# Shaping a minibinder for a Vagococcus nucleotidyltransferase

The target is a nucleotidyltransferase family protein from Vagococcus elongatus, or possibly one domain of it.

Target sequence: MIVTKLEMMTLDREAFISLIIADRDILTLLEIIETLDLPQVCLCAGTIRTHVWDTLSGKTSNYAGDVDIAFFDPSATQNETAVIEEFLKKNHPQFDWEVKNQAHMHLSNDASEPYGGVVDALGKFPETCTAVGIYKTQDEFKLLAPHGIEDILNFVVRPTPYFLKSPQRMKKYYQRQEKKQWHKYWERIQYR

We start from this 63-residue helical minibinder: MSEELLKGLTPEERKLGEKFLEWVELVAQGKIKFNMKQVKDFSPEVVKRVLARYFILKAEANR

The two are predicted to dock like this:
């Protein structure tokens, strides 16, 4: 029973990846992102969350959202990130690219310390359902999910521990939820 | 379980869905390893619908 349950959990991550990359646009994005050769790069956050919720809801919401790309390079400048974003917009204009070097995002996000890498940055996003990333390496796909995949799969919207432990971050969290109004787009949304 | 996962598929789609589920069972048994190239062989639309159904049913069973 316990071993069988652990094996089922492993297959659920593989199934989750398979669900996501079965989308032609997602697969195209992952292939493009791989060619950038950026350290710790992944497709992440709202791009994955919106796709999962649309797919599990049986619809194409056309929920307006960016293509969210995270990477982590302390040696790169903000201008270098802007050059990458311009390159993507020129060569793949069908996508609304948003590229973030997480090595520099702690100042913009009022973080108390620099992030230790892209997984650390993902884990400190506002919601656990947003704290996911996927990247392609050769013929393999890897999932980054510091808070697991249960919340995104079950439409649960709850703050990460990083947000929950700070009144200032929780104020921004509630303002964000009030603006996003995800329950208007997906009936299964559960605010916890 | 297989019949519920294939619900709503056309007869042609069900053939691909059944082959996909057989492949998943072999992966689960450790007889073959997961490989993205093989996932592509099963029609992206069929894979998406079968797996979406799987996660929906799993969520309902856990309530």
């Amino acid at each position: 029973m316990i071993v069988t349950k652990l094996e089922m959990m492993t297959l659920d991550r593989e199934a989750f990846i398979s669900l996501i990359i079965a989308d032609r646009d997602i697969l195209t994005l992952l292939e493009i992102i791989e060619t950038l050769d950026l350290p710790q790069v992944c497709l992440c956050a709202g791009t994955i969350r919106t796709h999962v919720w649309d797919t599990l809801s049986g619809k194409t919401s056309n929920y307006a959202g960016d293509v969210d790309i995270a990477f982590f390079d302390p040696s790169a400048t903000q201008n270098e990130t802007a050059v990458i974003e311009e390159f993507l917009k020129k060569n793949h204009p069908q996508f609304d690219w948003e590229v973030k070097n997480q090595a520099h995002m702690h100042l913009s996000n009022d973080a108390s310390e620099p992030y230790g890498g892209v997984v650390d940055a993902l884990g400190k996003f506002p919601e656990t359902c947003t704290a996911v990333g996927i990247y392609k390496t050769q013929d393999e796909f890897k999932l980054l999910a510091p808070h697991g995949i249960e919340d995104i799969l079950n439409f649960v919207v709850r703050p990460t521990p990083y947000f929950l432990k700070s009144p200032q971050r929780m104020k921004k969290y509630y303002q964000r939820q009030e603006k996003k109004q995800w329950h208007k787009y997906w009936e299964r949304i559960q605010y916890r | 379980m297989s019949e519920e996962l294939l619900k709503g598929l056309t007869p042609e789609e069900r053939k691909l869905g059944e082959k996909f589920l057989e492949w998943v069972e072999l992966v689960a048994q450790g007889k073959i390893k997961f490989n993205m190239k093989q996932v592509k062989d099963f029609s992206p639309e069929v894979v998406k619908r079968v797996l979406a159904r799987y996660f929906i049913l799993k969520a309902e069973a856990n309530r």

The site centers on the target helix running through D12, A15, F16, S18, L19, I21 and A22, flanked by target L56, L153, D139 and F141. The binder's third helix lays L51 and F55 against it, while binder Y54 and K58 meet target D12.

Every structure and binding change here is a computational prediction, not an observation. Each mutant is built on, and compared with, the incumbent, the best design so far.

## K37E/K40V/A52M/F55Y

Does K37E/K40V/A52M/F55Y sacrifice binding strength? Yes, the predicted loss is large.

The mutant has no reliable placement on the target. Binder F55 had rested against target A15, F16, L19 and L153, where a tyrosine hydroxyl might go unsatisfied. E37 puts an acid where lysine touched target D139, while K40 and A52 had only grazed the surface. We cannot single out one replacement.

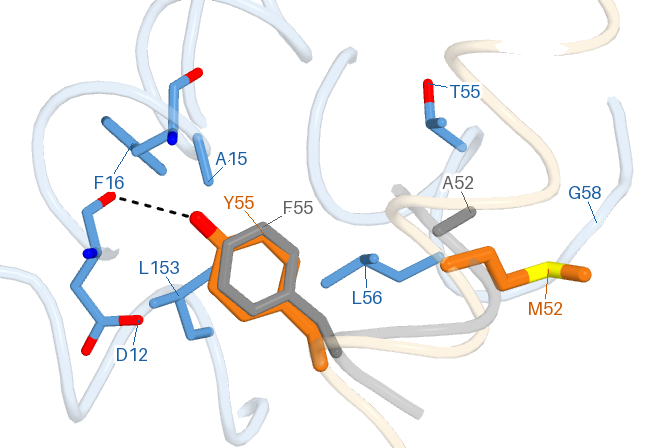
F55Y and A52M near target F16, T55, L56 and L153, with old side chains gray, new ones orange and target residues blue. Only one of the repeated predictions is pictured each time, with dashes for its possible hydrogen bonds; a bond that most other predictions lack is treated as absent in the text.

## F55L

Does F55L alone make the association less stable? Yes, it is predicted to be far less stable.

Leucine is hydrophobic too, yet no dependable pose remains. We can infer that the patch around target F16 and L19 needs the size and flat shape of a ring.

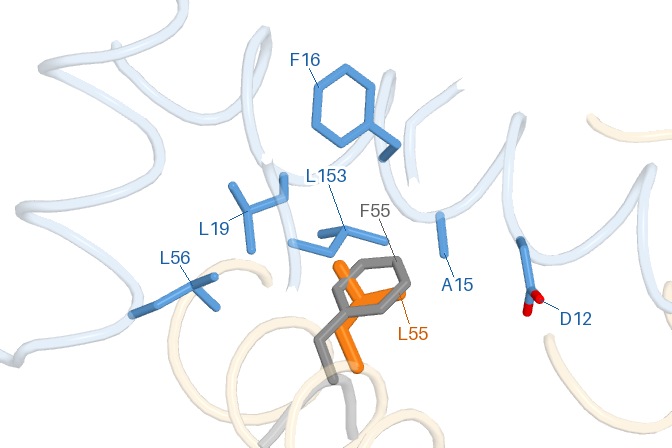
F55L beside target A15, F16, L19 and L153.

## F34Y

Suppose a colleague thinks F34Y binds more poorly than the incumbent. Is that true? No, predicted binding is comparable.

This binder loop residue still lies against target E14, and now hydrogen-bonds to that residue's backbone and to target S18. Binder Y54 also reaches target M8. The new bonds may merely repay the cost of taking a hydroxyl out of water. We keep the starting design.

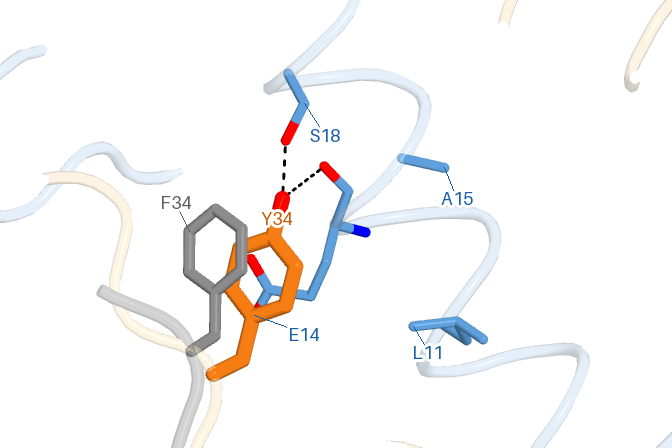
F34Y beside target E14 and S18.

## K15E/A28E/L51M/K58L

Does binding get worse or better with K15E/A28E/L51M/K58L? Much worse, the model predicts.

Binder position 15 stays off the interface, and E28 gains contact with target M8 and L11. However, M51 keeps target A15 and L19 while losing S18, and L58 cannot form lysine's salt bridge to target D12. Either loss could contribute.

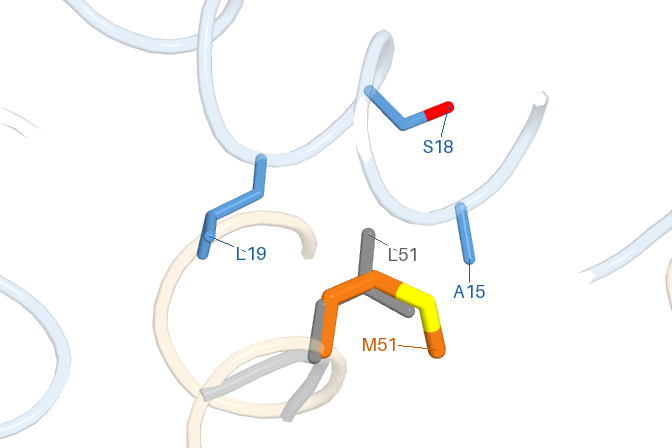
L51M beside target A15, S18 and L19.

## A52Q

Does A52Q give up binding strength? Yes, a great deal of it in the prediction.

Alanine only brushed target L19, T55 and L56. Glutamine hydrogen-bonds to the T55 backbone and leans on L56, and binder V24 picks up target L11. These added contacts do not explain the decline. Perhaps a long side chain is cramped here.

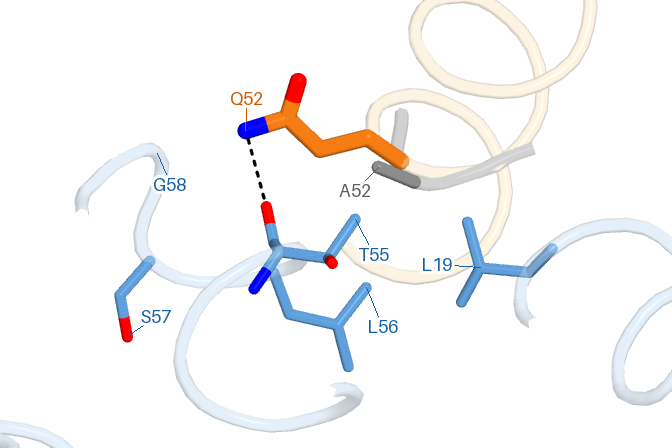
A52Q near target L19, T55 and L56.

## M36I

Is the association less stable with M36I? No, its computed stability is about the same.

Isoleucine retains methionine's contacts with target I21 and F141 and adds S18. Either hydrophobic shape seems acceptable here, and the incumbent stays.

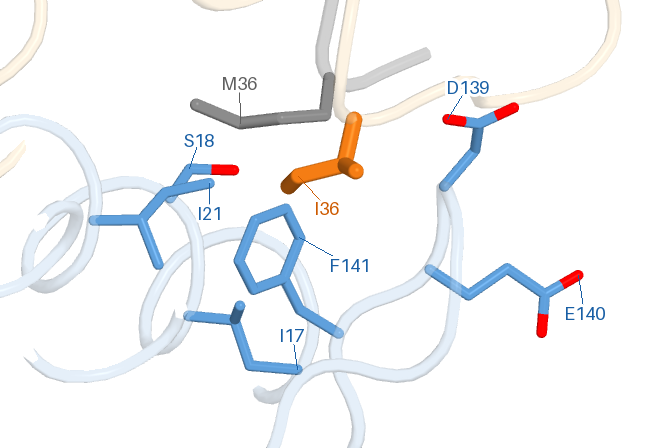
M36I beside target S18, I21 and F141.

## F34K/K40E/P44A/F55W

Would a colleague be right that F34K/K40E/P44A/F55W binds more poorly? Yes, predicted binding is weaker.

The binder shifts. W55 covers phenylalanine's old patch, reaches target L56 and hydrogen-bonds to target D12. K34 forms a salt bridge with target E14 and a hydrogen bond to the target F141 backbone. A44 still touches target A22, and E40 has no lasting partner.

Binder helix 1 gains contacts and binder R63 leaves the like-charged target R188, so the contacts offer no clear explanation. A larger ring at 55 is at least compatible with a defined pose.

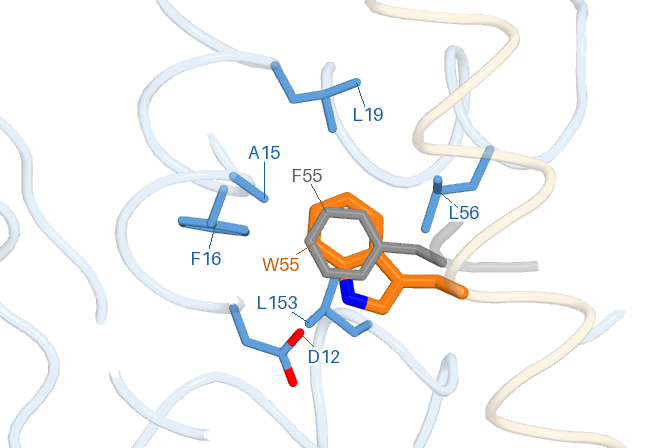
F55W beside target D12, F16, L19, L56 and L153.

## V39F

Which way does binding move with V39F? The prediction is much better, and this mutant becomes the incumbent.

Valine scarcely reached target S18, whereas phenylalanine spreads over S18, I21 and A22. The binder resettles, bringing its V24 and V27 onto target E14 and its A28 onto target T10. Binder F34 leaves E14 for target I21 and F141, binder M36 lets go of I21, and binder P44 eases off A22.

The ring probably fills an underused space and seats the binder so that helix 1 can take part.

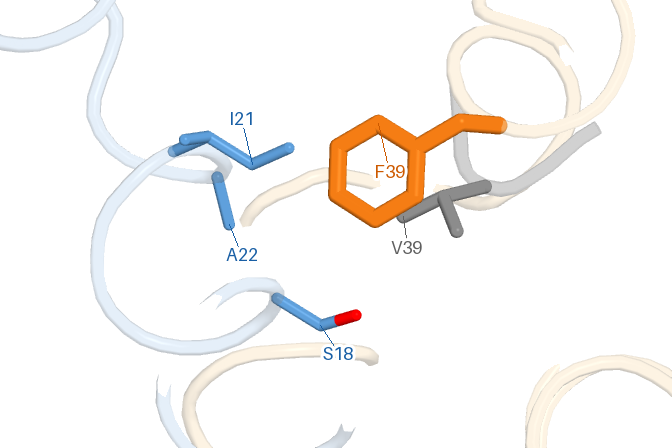
V39F beside target S18, I21 and A22.

## F34V/M36E/K48M/A52Y

Does F34V/M36E/K48M/A52Y cost binding strength? Yes, the predicted cost is severe.

No credible pose emerges. V34 shrinks a ring that lay on target I21 and F141, and E36 brings charge to a hydrophobic contact with target L27 and F141. M48 cannot keep lysine's salt bridge to target D23, and Y52 adds bulk where alanine sufficed. Any of these could matter.

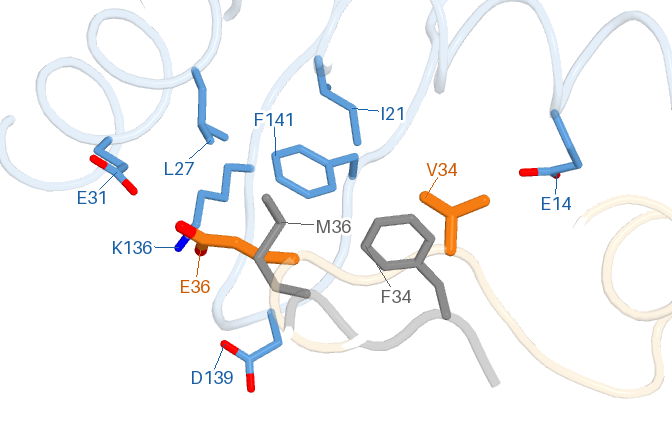
M36E and F34V near target I21, L27 and F141.

## F20V/F34M/L51A/F55E

Does F20V/F34M/L51A/F55E destabilize the association? Yes, it is modelled as far less stable.

Again the binder cannot be placed with confidence. It gives up rings that touched target S18 (F20) and target I21 and F141 (F34), along with the leucine covering target A15, S18 and L19. Glutamate at 55 would face a greasy patch beside acidic target D12, a plausible mismatch, though not one tested alone.

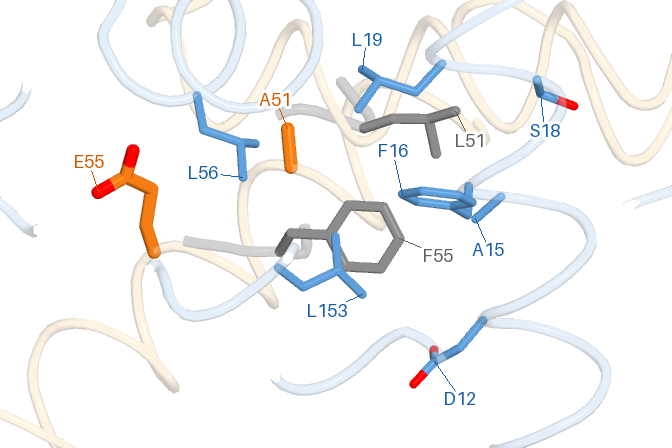
F55E and L51A, laid onto the earlier design's pose, near target D12, A15, F16 and L19.

## F39L

A colleague expects F39L to bind more poorly than the incumbent. Should we agree? Yes, predicted binding is much poorer.

Leucine holds target S18 and I21 but misses A22. The pose shifts, and binder V24, V27 and A28 lose their contacts. Binder F34, M36 and K37 return to their starting partners, target E14, I21 and D139. Like valine, leucine seems too small to support the arrangement that phenylalanine allows.

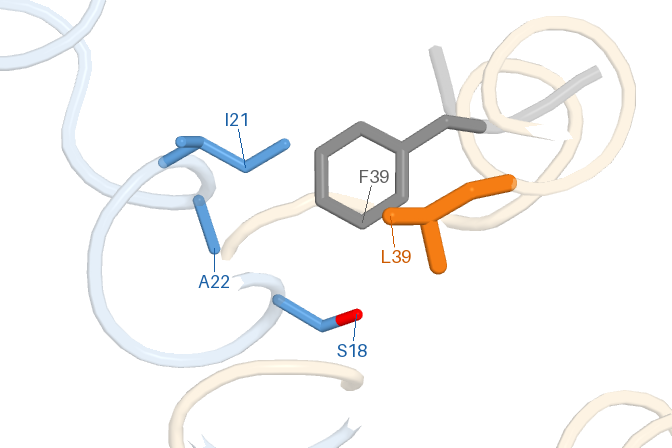
F39L beside target S18, I21 and A22.

## F34Y with F39 in place

Is binding worse or better when F34Y is made on this incumbent? Worse, according to the model.

Tyrosine keeps target I21 and F141, adds I17 and S18, and hydrogen-bonds to S18. Elsewhere, binder V24, M36 and V47 gain target L11, D139 and S18, respectively. These gains leave the decline unexplained. The same replacement was neutral earlier, so its effect appears to depend on its surroundings.

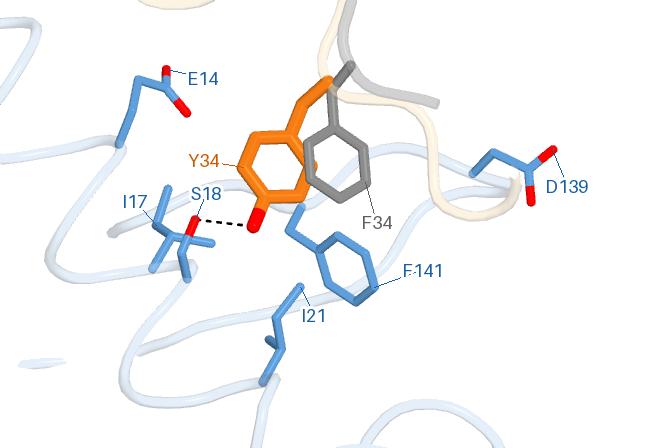
F34Y beside target I17, S18, I21 and F141.

## G8D/F34Y/Q38K/L51F

Is binding strength sacrificed by G8D/F34Y/Q38K/L51F? Yes, the computed drop is large.

Binder positions 8 and 38 make no persistent target contact before or after, and F51 touches the same residues as leucine. But the binder moves: Y34 lies on target L11 and E14, away from I21 and F141, and binder K48 gains target T55. Binder V24, V27 and A28 disengage, as they did with F39L. Extra bulk at 51 might drive this, but these combined replacements cannot tell us.

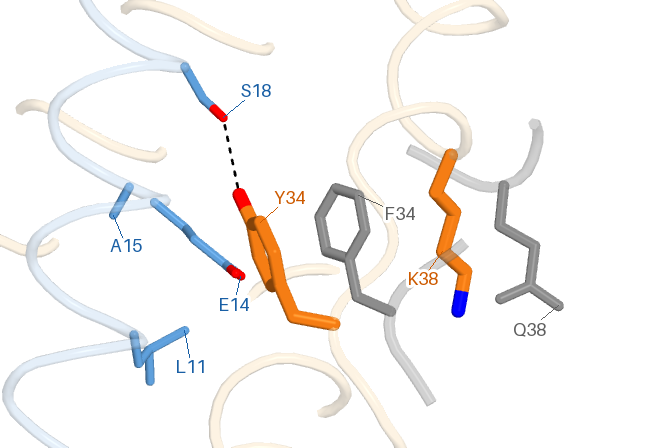
F34Y and Q38K, with the old binder laid onto the new pose, shown with target L11, E14 and S18.

## F20Y/F39L/P44M/F55V

Does F20Y/F39L/P44M/F55V leave the association less stable? Yes, far less so in the prediction.

There is no trustworthy pose to inspect. Binder F20 had touched target S18, and binder P44 only skimmed target A22. F39L was already damaging alone, and valine at 55 is smaller than the leucine that fared badly there. Losing both rings is a likely cause.

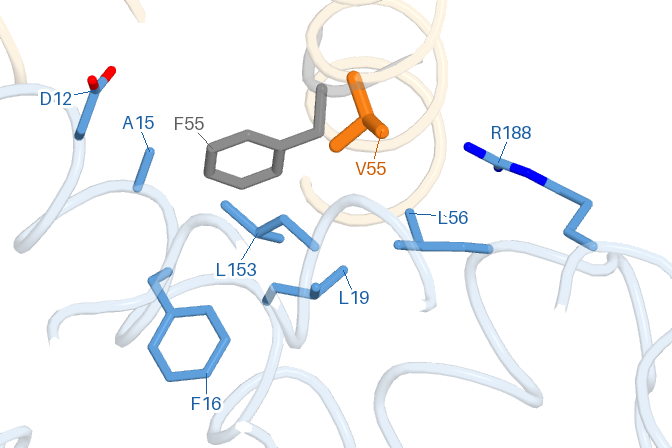
F55V beside target A15, F16, L19 and L153.

## V24I/F34Y/N35T/M36L

Is a colleague right to think V24I/F34Y/N35T/M36L binds more poorly? No, it is predicted to bind more strongly, and it becomes the incumbent.

I24 keeps target E14 and adds L11. Y34 keeps target I21 and F141, adds E14 and hydrogen-bonds to S18. T35 touches target D139, whereas asparagine had no steady partner. L36 retains target L27 and F141 and forms a backbone-to-backbone hydrogen bond with D139.

The backbone of binder K37 also bonds to D139, while binder E25 and Q29 reach target I2 and M1, respectively. The interface thus grows at two edges. Since F34Y alone was unfavorable, its companions probably supply the gain or help it fit, but the credit belongs to the group.

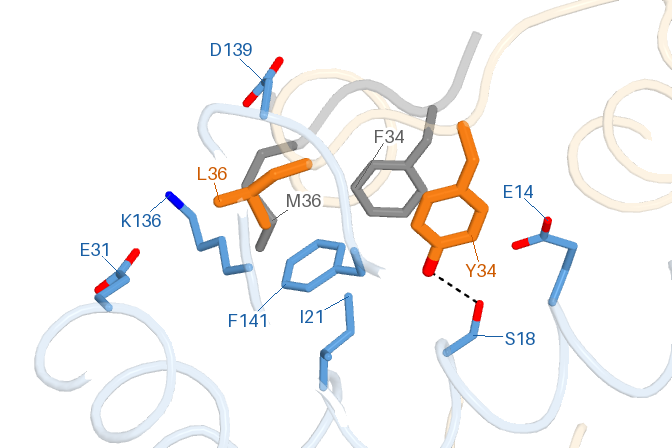
F34Y and M36L near target E14, S18, I21, D139 and F141.

## F20H/Y34F/T35V/Y54T

What about F20H/Y34F/T35V/Y54T: worse binding or better? Much worse, by prediction.

The model finds no convincing placement. F34 lacks the hydroxyl that bonded to target S18, and V35 removes a polar group beside target D139. H20 makes the ring near S18 smaller and more polar, and T54 is probably too short to preserve tyrosine's hydrogen bond to target D12. Their separate effects are unknown.

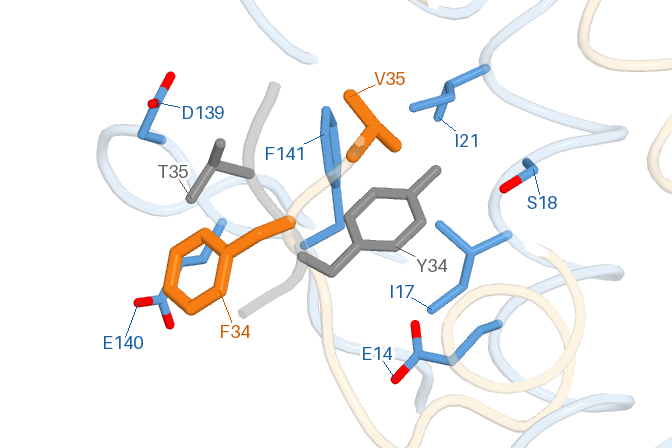
Y34F and T35V, laid onto the earlier design's pose, near target S18, I21, D139 and F141.

## What this target wants from a binder

The best design carries V39F together with V24I/F34Y/N35T/M36L. It has a confidently modelled interface and is predicted to bind far better than the start.

Final sequence: MSEELLKGLTPEERKLGEKFLEWIELVAQGKIKYTLKQFKDFSPEVVKRVLARYFILKAEANR

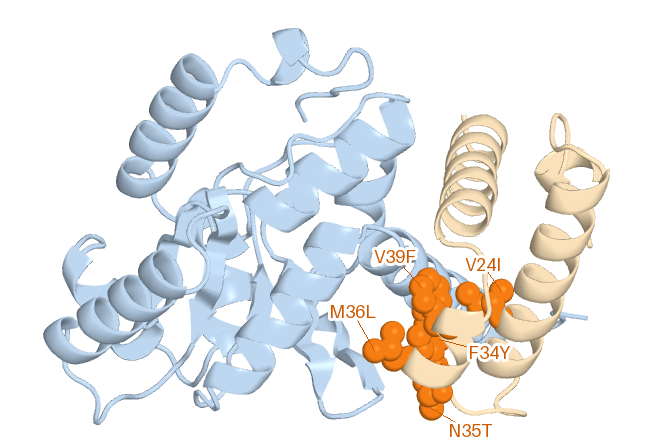
The whole final complex, with the target pale blue, the binder pale orange and side chains that differ from the start as orange spheres.

The predictions most clearly favor phenylalanine at two binder positions: 55, against target A15, F16, L19 and L153, and 39, across target S18, I21 and A22. Leucine substitutes poorly at both. They also favor keeping binder position 52 small.

The remaining support comes mostly from combined replacements, so it is less certain. The favored design keeps binder L51 on the central target helix, Y54 and K58 as polar partners for target D12, and K48 paired with target D23. Hydrophobic binder residues at 24, 27 and 28 cover target T10, L11 and E14. Binder Y34, T35 and hydrophobic L36 work as a set around target I21, D139 and F141.

The predictions argue for avoiding smaller side chains at the two phenylalanines, charge on the hydrophobic patches, and changes that pull binder helix 1 away. They also caution against trusting an added hydrogen bond by itself, since both A52Q and F34Y alone gain such bonds without improving predicted binding.